Student: The target is an AsnC/Lrp ligand binding domain-containing transcription regulator from the TACK group: MVKACLLIKAVPPKCDNLLSEISQVRGVKKTFLVYGRADLVVFMEAIDFDGILDIIARIHLMDGVRSTETLIEAW

The starting design is this antibody Fv: VH: QVQLQESGPGLVKPSETLSLTCTVSGGSVTKDFWSWIRQPPGKGLEWIGYIYSSYTPVYNPSLKSRVTISVDTAKNQFSLNLNSVTAADTAVYYCARHQLVLLGGIIFPGELDVWGQGTPVTVSS VL: DIVMTQSPLSLPVTPGEPASMSCRSSQSLVDDDGYNYLDWYLQKPGQSPQLLIYLNSNRFSGVSDRFSGSGSGTNFTLKISRVEAEDVGVYYCMQLFERPFTFGPGTKVDIK

Folding the sequences together gives this model.
């Protein structure tokens, strides 16, 4: 399993809907609304790196997502 | 190397549907973000929308009510349908790929690193 | 929508001399990650656009080091250190900070 943490910047009025939509994506384990450099934090896992990229790409198709930064678990 | 080629009729009658296809070679249509962009004669570029794999596309709000972007995985193609065209839809239509940029993380969608040659479409009676 | 403007709209140049053009956005394109979400594309006569610079300052593979991008936030500059005949065309900036992605109107570079 590959594990990743995704930092999401989003349009503020859309964040509650994004929280709900992102939490339903297969491979997403936990999603938080946050304060700071990002608006949401997402913990995800997949069987390989291509699976991680698929989850990130699906999130980029959601209304209100502006940009993402990905942190991959080391190992 | 990924290469893109637009195809479709060059002339479309007003009120009809413009239908274009972009053929992807040297890569998989399911692995990247794919955009349609258009350029009216003597004017600048307008982003129409993009798609990833067979998921729901994102469209420019200016065209959202009339546009459909889709993927055919068996033919390794993605397509544009624009309904109810007028003379204002006369343009050269480009397909393009968004590069995945890995600087400091994964950035989606990235820069448009591969473009098709473009296909001119005229809307006229 | 983010409005992109460019100046000058027409830029006559002499081969061997430097050239400079600017792009301005209606809102900041810099994110907390420090990246400026701005690209530069060149459309040579009769061709499709081609990528020159991404994220403001990174030259795309195969692009001459005569091209450089600079600026931040709302003001960006593309420079050609020594113009060559093959540099003629229209230069577009494009923001990828938020959807819909938008282009500037272009700077047309011609040899005089």
């Amino acid at each position: 399993m590959v594990k990743a943490c995704l930092l999401i910047k989003a349009v503020p009025p859309k964040c509650d809907n994004l929280l709900s939509e992102i939490s339903q994506v297969r491979g997403v384990k936990k999603t938080f609304l946050v304060y700071g450099r990002a608006d949401l934090v997402v913990f995800m896992e997949a069987i390989d790196f291509d699976g991680i990229l698929d989850i990130i790409a699906r999130i980029h198709l959601m209304d209100g997502v502006r940009s993402t930064e990905t942190l991959i678990e080391a190992w | 190397q990924v290469q893109l080629q637009e195809s479709g009729p060059g002339l479309v009658k007003p009120s009809e549907t413009l239908s274009l296809t972009c053929t992807v070679s040297g890569g998989s249509v399911t692995k990247d973000f794919w955009s349609w962009i258009r350029q009216p004669p003597g004017k600048g570029l307008e982003w129409i929308g993009y798609i990833y794999s067979s998921y729901t596309p994102v469209y420019n709000p200016s065209l959202k009510s009339r546009v459909t972007i889709s993927v055919d995985t068996a033919k390794n193609q993605f397509s544009l349908n624009l309904n109810s065209v007028t003379a204002a839809d006369t343009a050269v239509y480009y397909c393009a790929r968004h590069q995945l940029v890995l600087l400091g993380g994964i950035i989606f969608p990235g820069e448009l690193d591969v473009w098709g040659q473009g296909t001119p479409v005229t809307v006229s009676s | 929508d983010i409005v992109m403007t460019q100046s000058p709209l027409s830029l006559p140049v002499t081969p061997g001399e430097p050239a400079s053009m600017s792009c301005r956005s209606s809102q900041s394109l810099v994110d907390d990650d420090g990246y400026n979400y701005l690209d530069w594309y060149l459309q040579k006569p009769g061709q499709s656009p081609q990528l020159l610079i991404y994220l403001n300052s990174n030259r795309f593979s195969g692009v001459s080091d005569r091209f450089s991008g600079s600026g931040s936030g709302t003001n960006f500059t593309l420079k050609i250190s020594r113009v060559e005949a093959e540099d003629v065309g229209v230069y577009y900036c494009m923001q990828l900070f938020e959807r819909p992605f938008t282009f500037g109107p272009g700077t047309k570079v011609d040899i005089k």

How does it sit?

Tutor: Its heavy chain covers the target helix from Asp50 to Leu61, while its light chain reaches the target strands around Lys9, Arg66 and Ser67. Numbering runs sequentially along each chain. Every structure and outcome here is a model's prediction, with no binding measured.

Student: With that as the baseline, take light-chain Asp32 to Pro and Glu98 to Lys. Asp32 salt-bridges target Lys9 and lies against Arg37; Glu98 grazes target Arg66. Do these edits hurt binding?

Tutor: Yes, predicted binding suffers badly, and no reliable pose emerges. Removing two acids beside basic target residues, and adding a positive charge, probably spoils the electrostatic match.

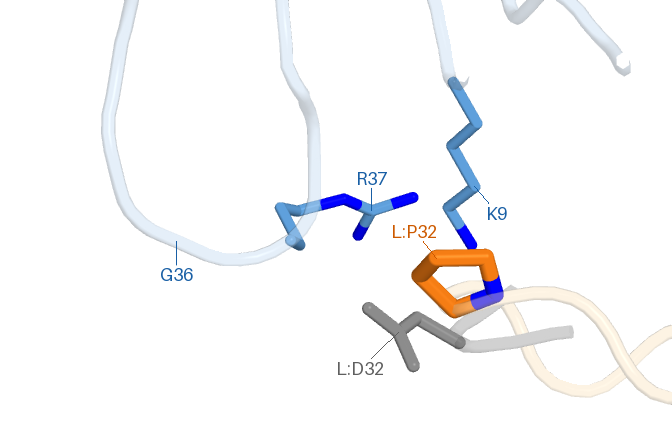
Light-chain Asp32 to Pro near target Lys9 and Arg37, with the old side chain gray, the new one orange and target residues blue. Dashes in these pictures mark polar contacts in a single prediction; the text goes by what most predictions agree on, which may be fewer bonds.

Student: Heavy-chain Tyr55 hydrogen-bonds to target Asp54 and rests on Arg58 and Leu61; light-chain Asp31 hydrogen-bonds to target Ser67. What do Tyr55 to Trp and Asp31 to Glu do?

Tutor: They sharply weaken predicted binding, leaving the placement uncertain. Both side chains grow, so crowding at either site is plausible.

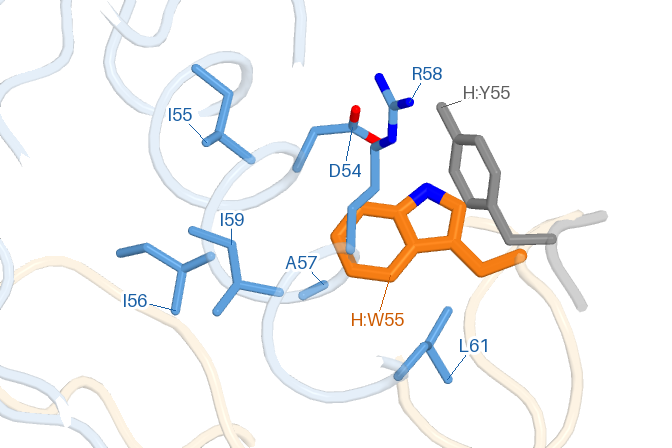
Heavy-chain Tyr55 to Trp, overlaid on the baseline pose near target Asp54, Arg58 and Leu61.

Student: What's the outcome of heavy-chain Tyr55 to Phe with Phe108 to Leu? Phe108 contacts target Leu53, Ala57 and His60, and its backbone hydrogen-bonds to His60.

Tutor: A large predicted reduction, without a dependable pose. Leucine may cover the helix less well than a ring, though the missing tyrosine hydroxyl could also matter.

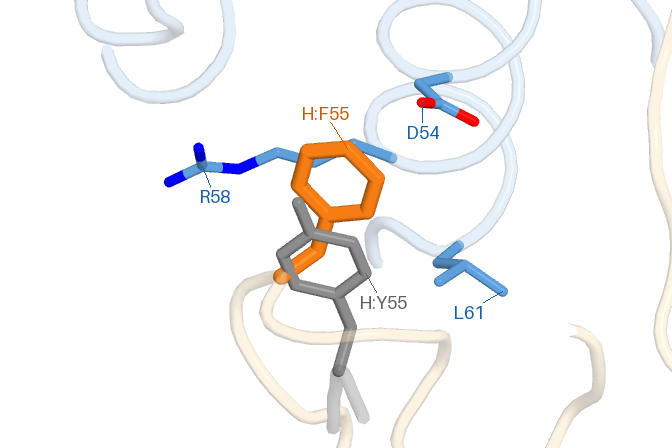
Heavy-chain Tyr55 to Phe beside target Asp54, Arg58 and Leu61.

Student: Would it bind better or worse after heavy-chain Tyr55 to Asn and light-chain Asp31 to Trp, changing those partners of target Asp54 and Ser67 again?

Tutor: Much worse, the model suggests, and it cannot settle on a pose. Tryptophan may be too bulky for that polar spot, but neither edit is tested alone.

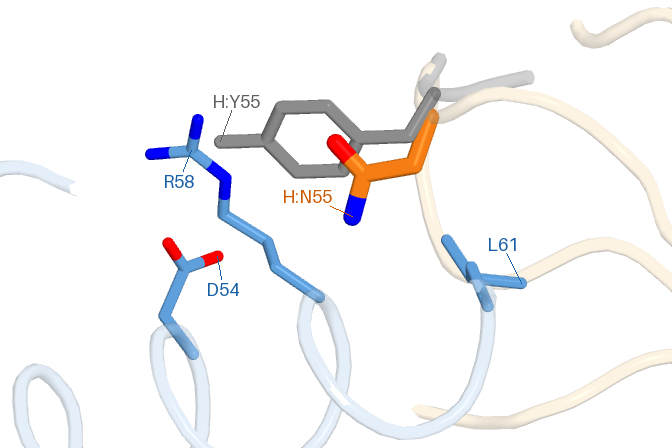
Heavy-chain Tyr55 to Asn, overlaid on the baseline pose near target Asp54, Arg58 and Leu61.

Student: Light-chain Phe97 leans on target Arg66, which Glu98 brushes. Does Phe97 to Ile with Glu98 to Gly hurt?

Tutor: Yes, predicted binding drops steeply, with no trustworthy pose. Arginine pairs well with aromatic rings and acids, and this design removes both; glycine may also loosen the loop.

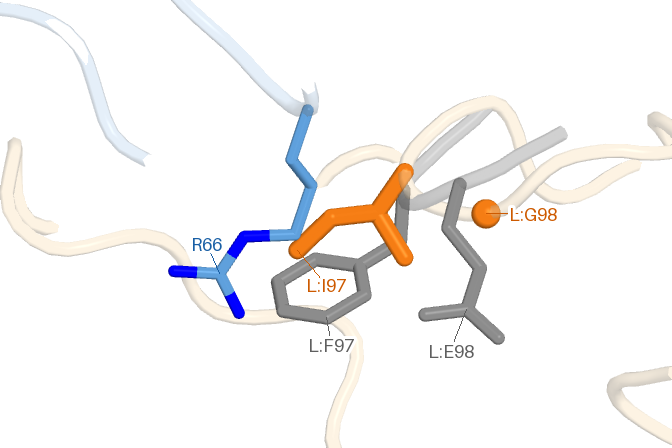
Light-chain Phe97 to Ile and Glu98 to Gly, overlaid on the baseline pose near target Arg66.

Student: What do heavy-chain Tyr55 to His and Phe108 to Thr do, replacing the rings beside target Arg58 and His60?

Tutor: They greatly weaken predicted binding, and the pose is unresolved. Small, polar threonine probably covers target Leu53 and Ala57 poorly, although the histidine's share is unknown.

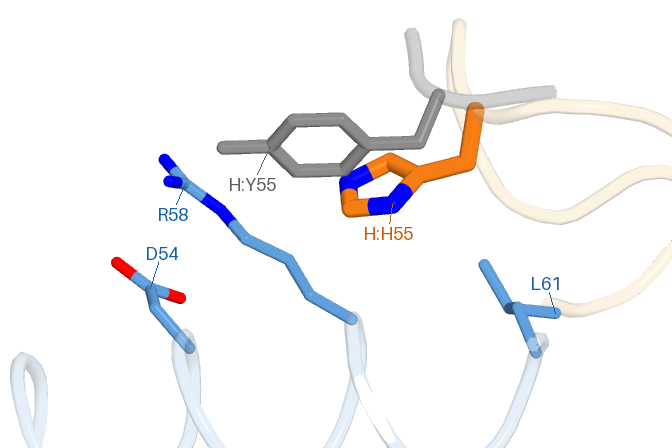
Heavy-chain Tyr55 to His beside target Asp54, Arg58 and Leu61.

Student: Heavy-chain Gly105 just reaches target Thr70, and light-chain Asp31 bonds to target Ser67. What's the outcome of Gly105 to His with Asp31 to Asn?

Tutor: A predicted improvement, making this the baseline. His105 lies against target Glu69, while Asn31 only skims target Lys9, Ser67 and Thr68. The histidine's added surface may help, and asparagine keeps aspartate's size, but the credit cannot be divided.

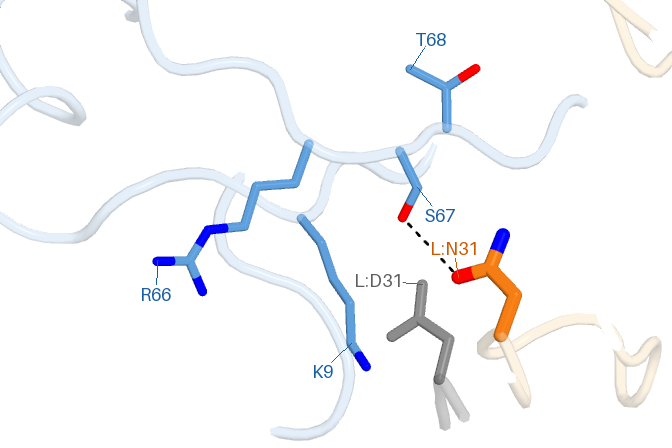
Light-chain Asp31 to Asn among target Lys9, Arg66, Ser67 and Thr68.

Student: Better or worse after heavy-chain Tyr50 to Val and Leu100 to Met? They touch target Leu61 and Leu53, respectively.

Tutor: Better, by prediction, so both carry forward. Each keeps its partner, while heavy-chain Tyr52 and Tyr55 lose target Leu61, and Ile106 loses target Phe49. Flexible methionine might fit more comfortably, but the contacts don't explain the gain.

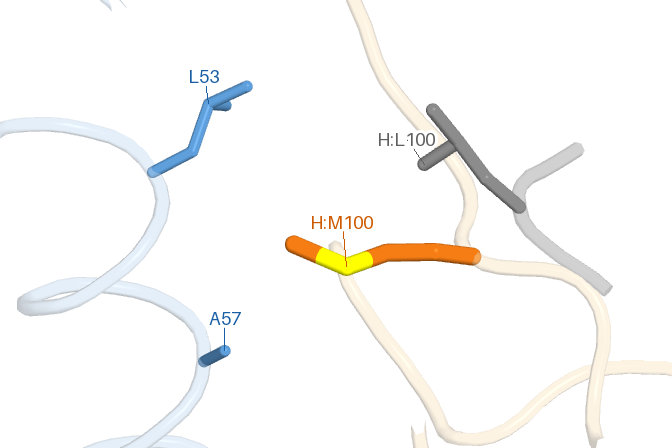
Heavy-chain Leu100 to Met beside target Leu53 and Ala57.

Student: Heavy-chain Tyr55 now rests only on target Arg58, and heavy-chain Val58 on target Leu61. Does Tyr55 to Ala with Val58 to Arg hurt?

Tutor: No, it is predicted to help, and becomes the baseline. The new heavy-chain Arg58 lies along target Leu61, hydrogen-bonds to its backbone and salt-bridges Asp63, which plausibly drives the gain. Ala55 makes little contact, so the tyrosine is dispensable here. Heavy-chain Ser54 gains a hydrogen bond to target Arg58. Light-chain Asn31 and Phe97 engage target Arg66, while Asp32 loses its salt bridge to target Lys9.

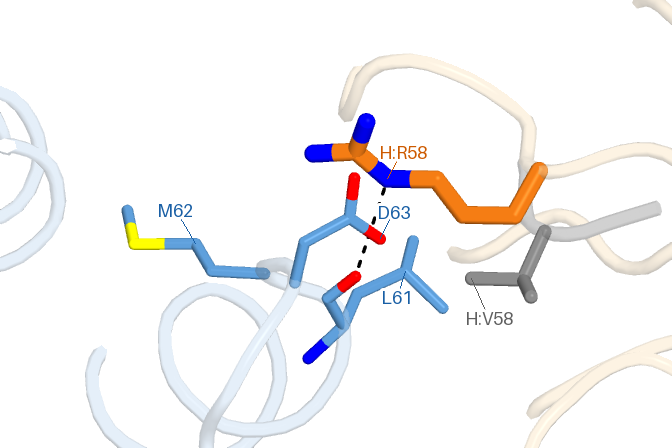
Heavy-chain Val58 to Arg beside target Leu61, Met62 and Asp63.

Student: Heavy-chain Tyr52 hydrogen-bonds to target Asp54 and covers Ala57 and Arg58; light-chain Asp33 grazes target Ser67. What do Tyr52 to Asp and Asp33 to Arg do?

Tutor: They weaken predicted binding severely, and no clear pose remains. Likely problems are the lost ring and an acid facing target Asp54; the arginine may contribute too.

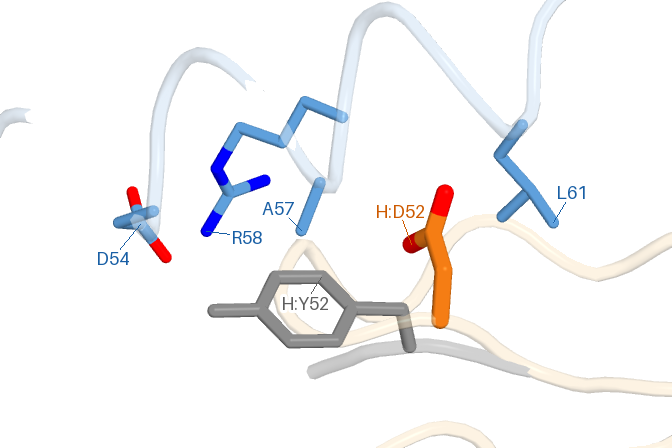
Heavy-chain Tyr52 to Asp, overlaid on the baseline pose near target Asp54, Ala57, Arg58 and Leu61.

Student: Heavy-chain Lys31 salt-bridges target Asp50. Light-chain Arg99 salt-bridges target Asp63 and hydrogen-bonds to Leu61's backbone. What's the outcome of Lys31 to Asn with Arg99 to Leu?

Tutor: A large predicted reduction. The new asparagine merely brushes target Asp54, and the leucine finds no lasting partner. Light-chain Asn31 and Phe97 release target Arg66, though Asp32 regains its salt bridge to target Lys9. Losing positive charges at both ends of the helix is the likely cost.

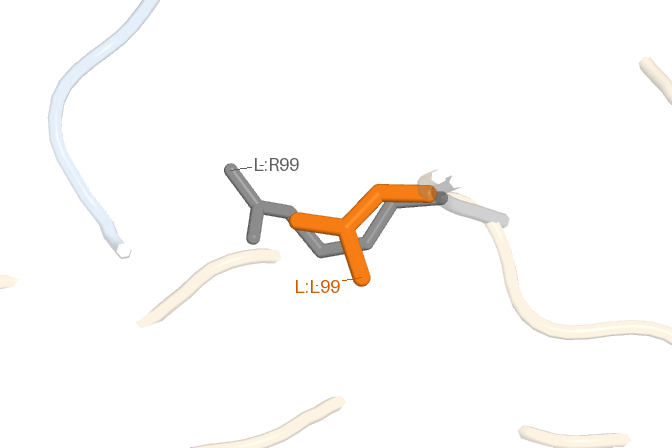
Light-chain Arg99 to Leu, with no target residue near enough to draw.

Student: Better or worse after heavy-chain Leu102 to Lys and light-chain Glu98 to Pro? Leu102 has no consistent contact; Glu98 now salt-bridges target Arg66.

Tutor: Far worse, apparently, with no convincing predicted pose. Proline cannot keep that salt bridge and may distort the loop. Every replacement of Glu98 so far accompanies a loss, though always alongside another edit.

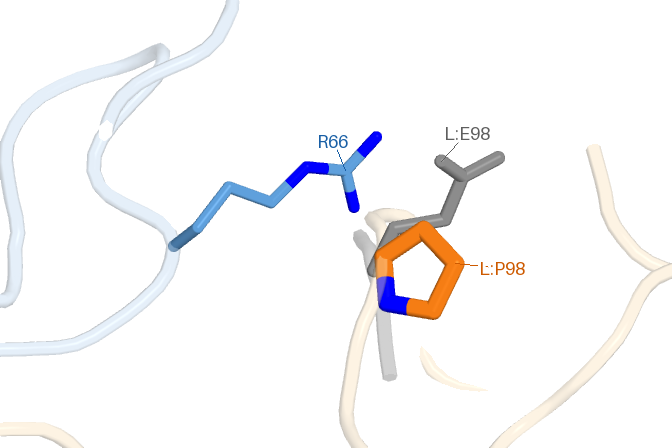
Light-chain Glu98 to Pro, overlaid on the baseline pose near target Arg66.

Student: Does heavy-chain Tyr52 to Lys with Leu102 to Tyr hurt? Again, one sits on target Asp54, Ala57 and Arg58, and the other has no steady partner.

Tutor: Yes, heavily, according to the prediction, and the pose is undetermined. Neither charge works at position 52 in these pairs, suggesting the ring matters. However, both designs changing Leu102 also lose, so it might support its loop.

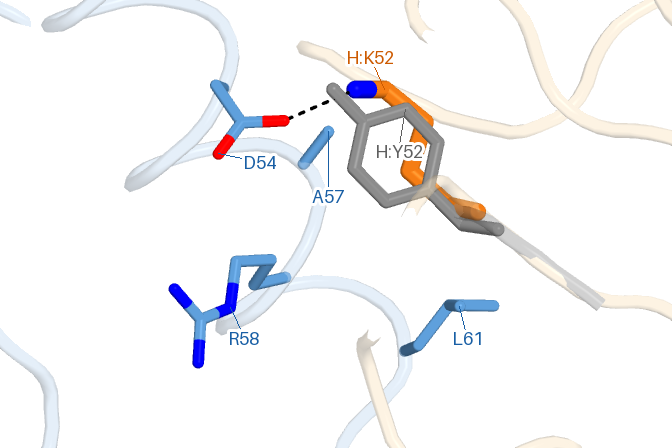
Heavy-chain Tyr52 to Lys beside target Asp54, Ala57, Arg58 and Leu61.

Student: What do heavy-chain Ser54 to Asn and Thr56 to Gly do? Ser54 hydrogen-bonds to target Arg58, and Thr56 skims target Leu61.

Tutor: Nothing notable; predicted binding holds steady, and the baseline stays. Asparagine keeps the hydrogen bond and glycine stays marginal, which probably explains the tolerance.

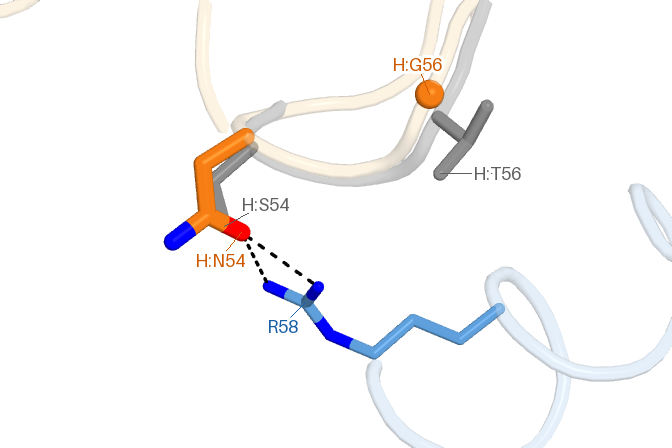
Heavy-chain Ser54 to Asn and Thr56 to Gly near target Arg58.

Student: What's the outcome of heavy-chain Val101 to Ile with light-chain Val30 to Leu? Neither valine consistently touches the target.

Tutor: A predicted improvement, and both join the baseline. The new residues make no steady contact either, so the interface offers no explanation. Slightly larger side chains might brace the loops.

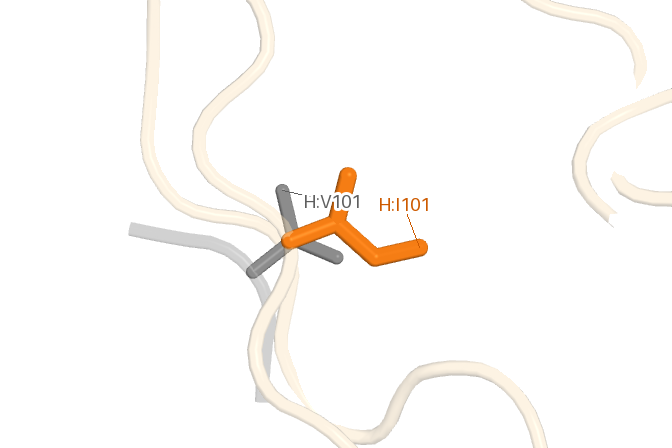
Heavy-chain Val101 to Ile, with no target residue within drawing range.

Student: Heavy-chain Ser53 hydrogen-bonds to target Arg58, and Met100 contacts target Leu53. Better or worse after Ser53 to Tyr and Met100 to Phe?

Tutor: Much worse, the model predicts. Tyr53 only grazes target Arg58, and Phe100 has no stable contact. Heavy-chain Arg58 loses its salt bridge to target Asp63, although heavy-chain His105 regains target Glu69. The rings may be too bulky for these sites.

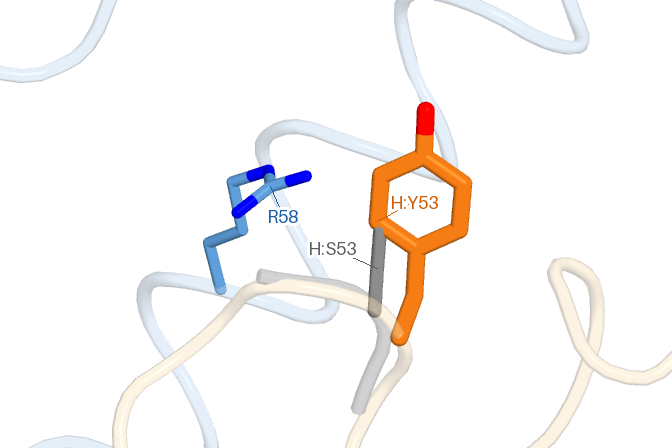
Heavy-chain Ser53 to Tyr beside target Arg58.

Student: Which design is best overall?

Tutor: The baseline carrying heavy-chain Val50, Ala55, Arg58, Met100, Ile101 and His105, with light-chain Leu30 and Asn31. It is predicted to bind far better than the start, with a confidently modelled interface: VH: QVQLQESGPGLVKPSETLSLTCTVSGGSVTKDFWSWIRQPPGKGLEWIGVIYSSATPRYNPSLKSRVTISVDTAKNQFSLNLNSVTAADTAVYYCARHQMILLGHIIFPGELDVWGQGTPVTVSS VL: DIVMTQSPLSLPVTPGEPASMSCRSSQSLLNDDGYNYLDWYLQKPGQSPQLLIYLNSNRFSGVSDRFSGSGSGTNFTLKISRVEAEDVGVYYCMQLFERPFTFGPGTKVDIK

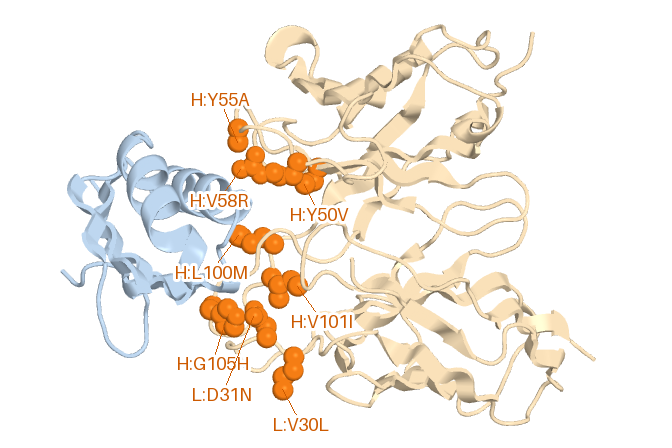
The final complex, with the target pale blue, the binder pale orange and side chains differing from the start as orange spheres.

Student: So what does this target want?

Tutor: The predictions favor hydrophobic cover along its helix: heavy-chain Phe33, Tyr52 and Phe108 around target Ala57, with Met100 and Ile106 on target Leu53. Tyr52 also hydrogen-bonds to target Asp54, and compact polar residues at heavy-chain 53 and 54 suit target Arg58.

They favor positive charges at the helix ends: heavy-chain Lys31 for target Asp50, and heavy-chain Arg58 with light-chain Arg99 for target Asp63 and the Leu61 backbone. Near target Lys9, Arg66 and Ser67, they favor light-chain Asn31 and keeping Asp32, Asp33, Phe97 and Glu98.

They argue against stripping those charges, replacing the rings at heavy-chain 52 and 108, or adding bulk at heavy-chain 53 and 100 or light-chain 31. Since every edit comes paired, each single-position preference remains an inference.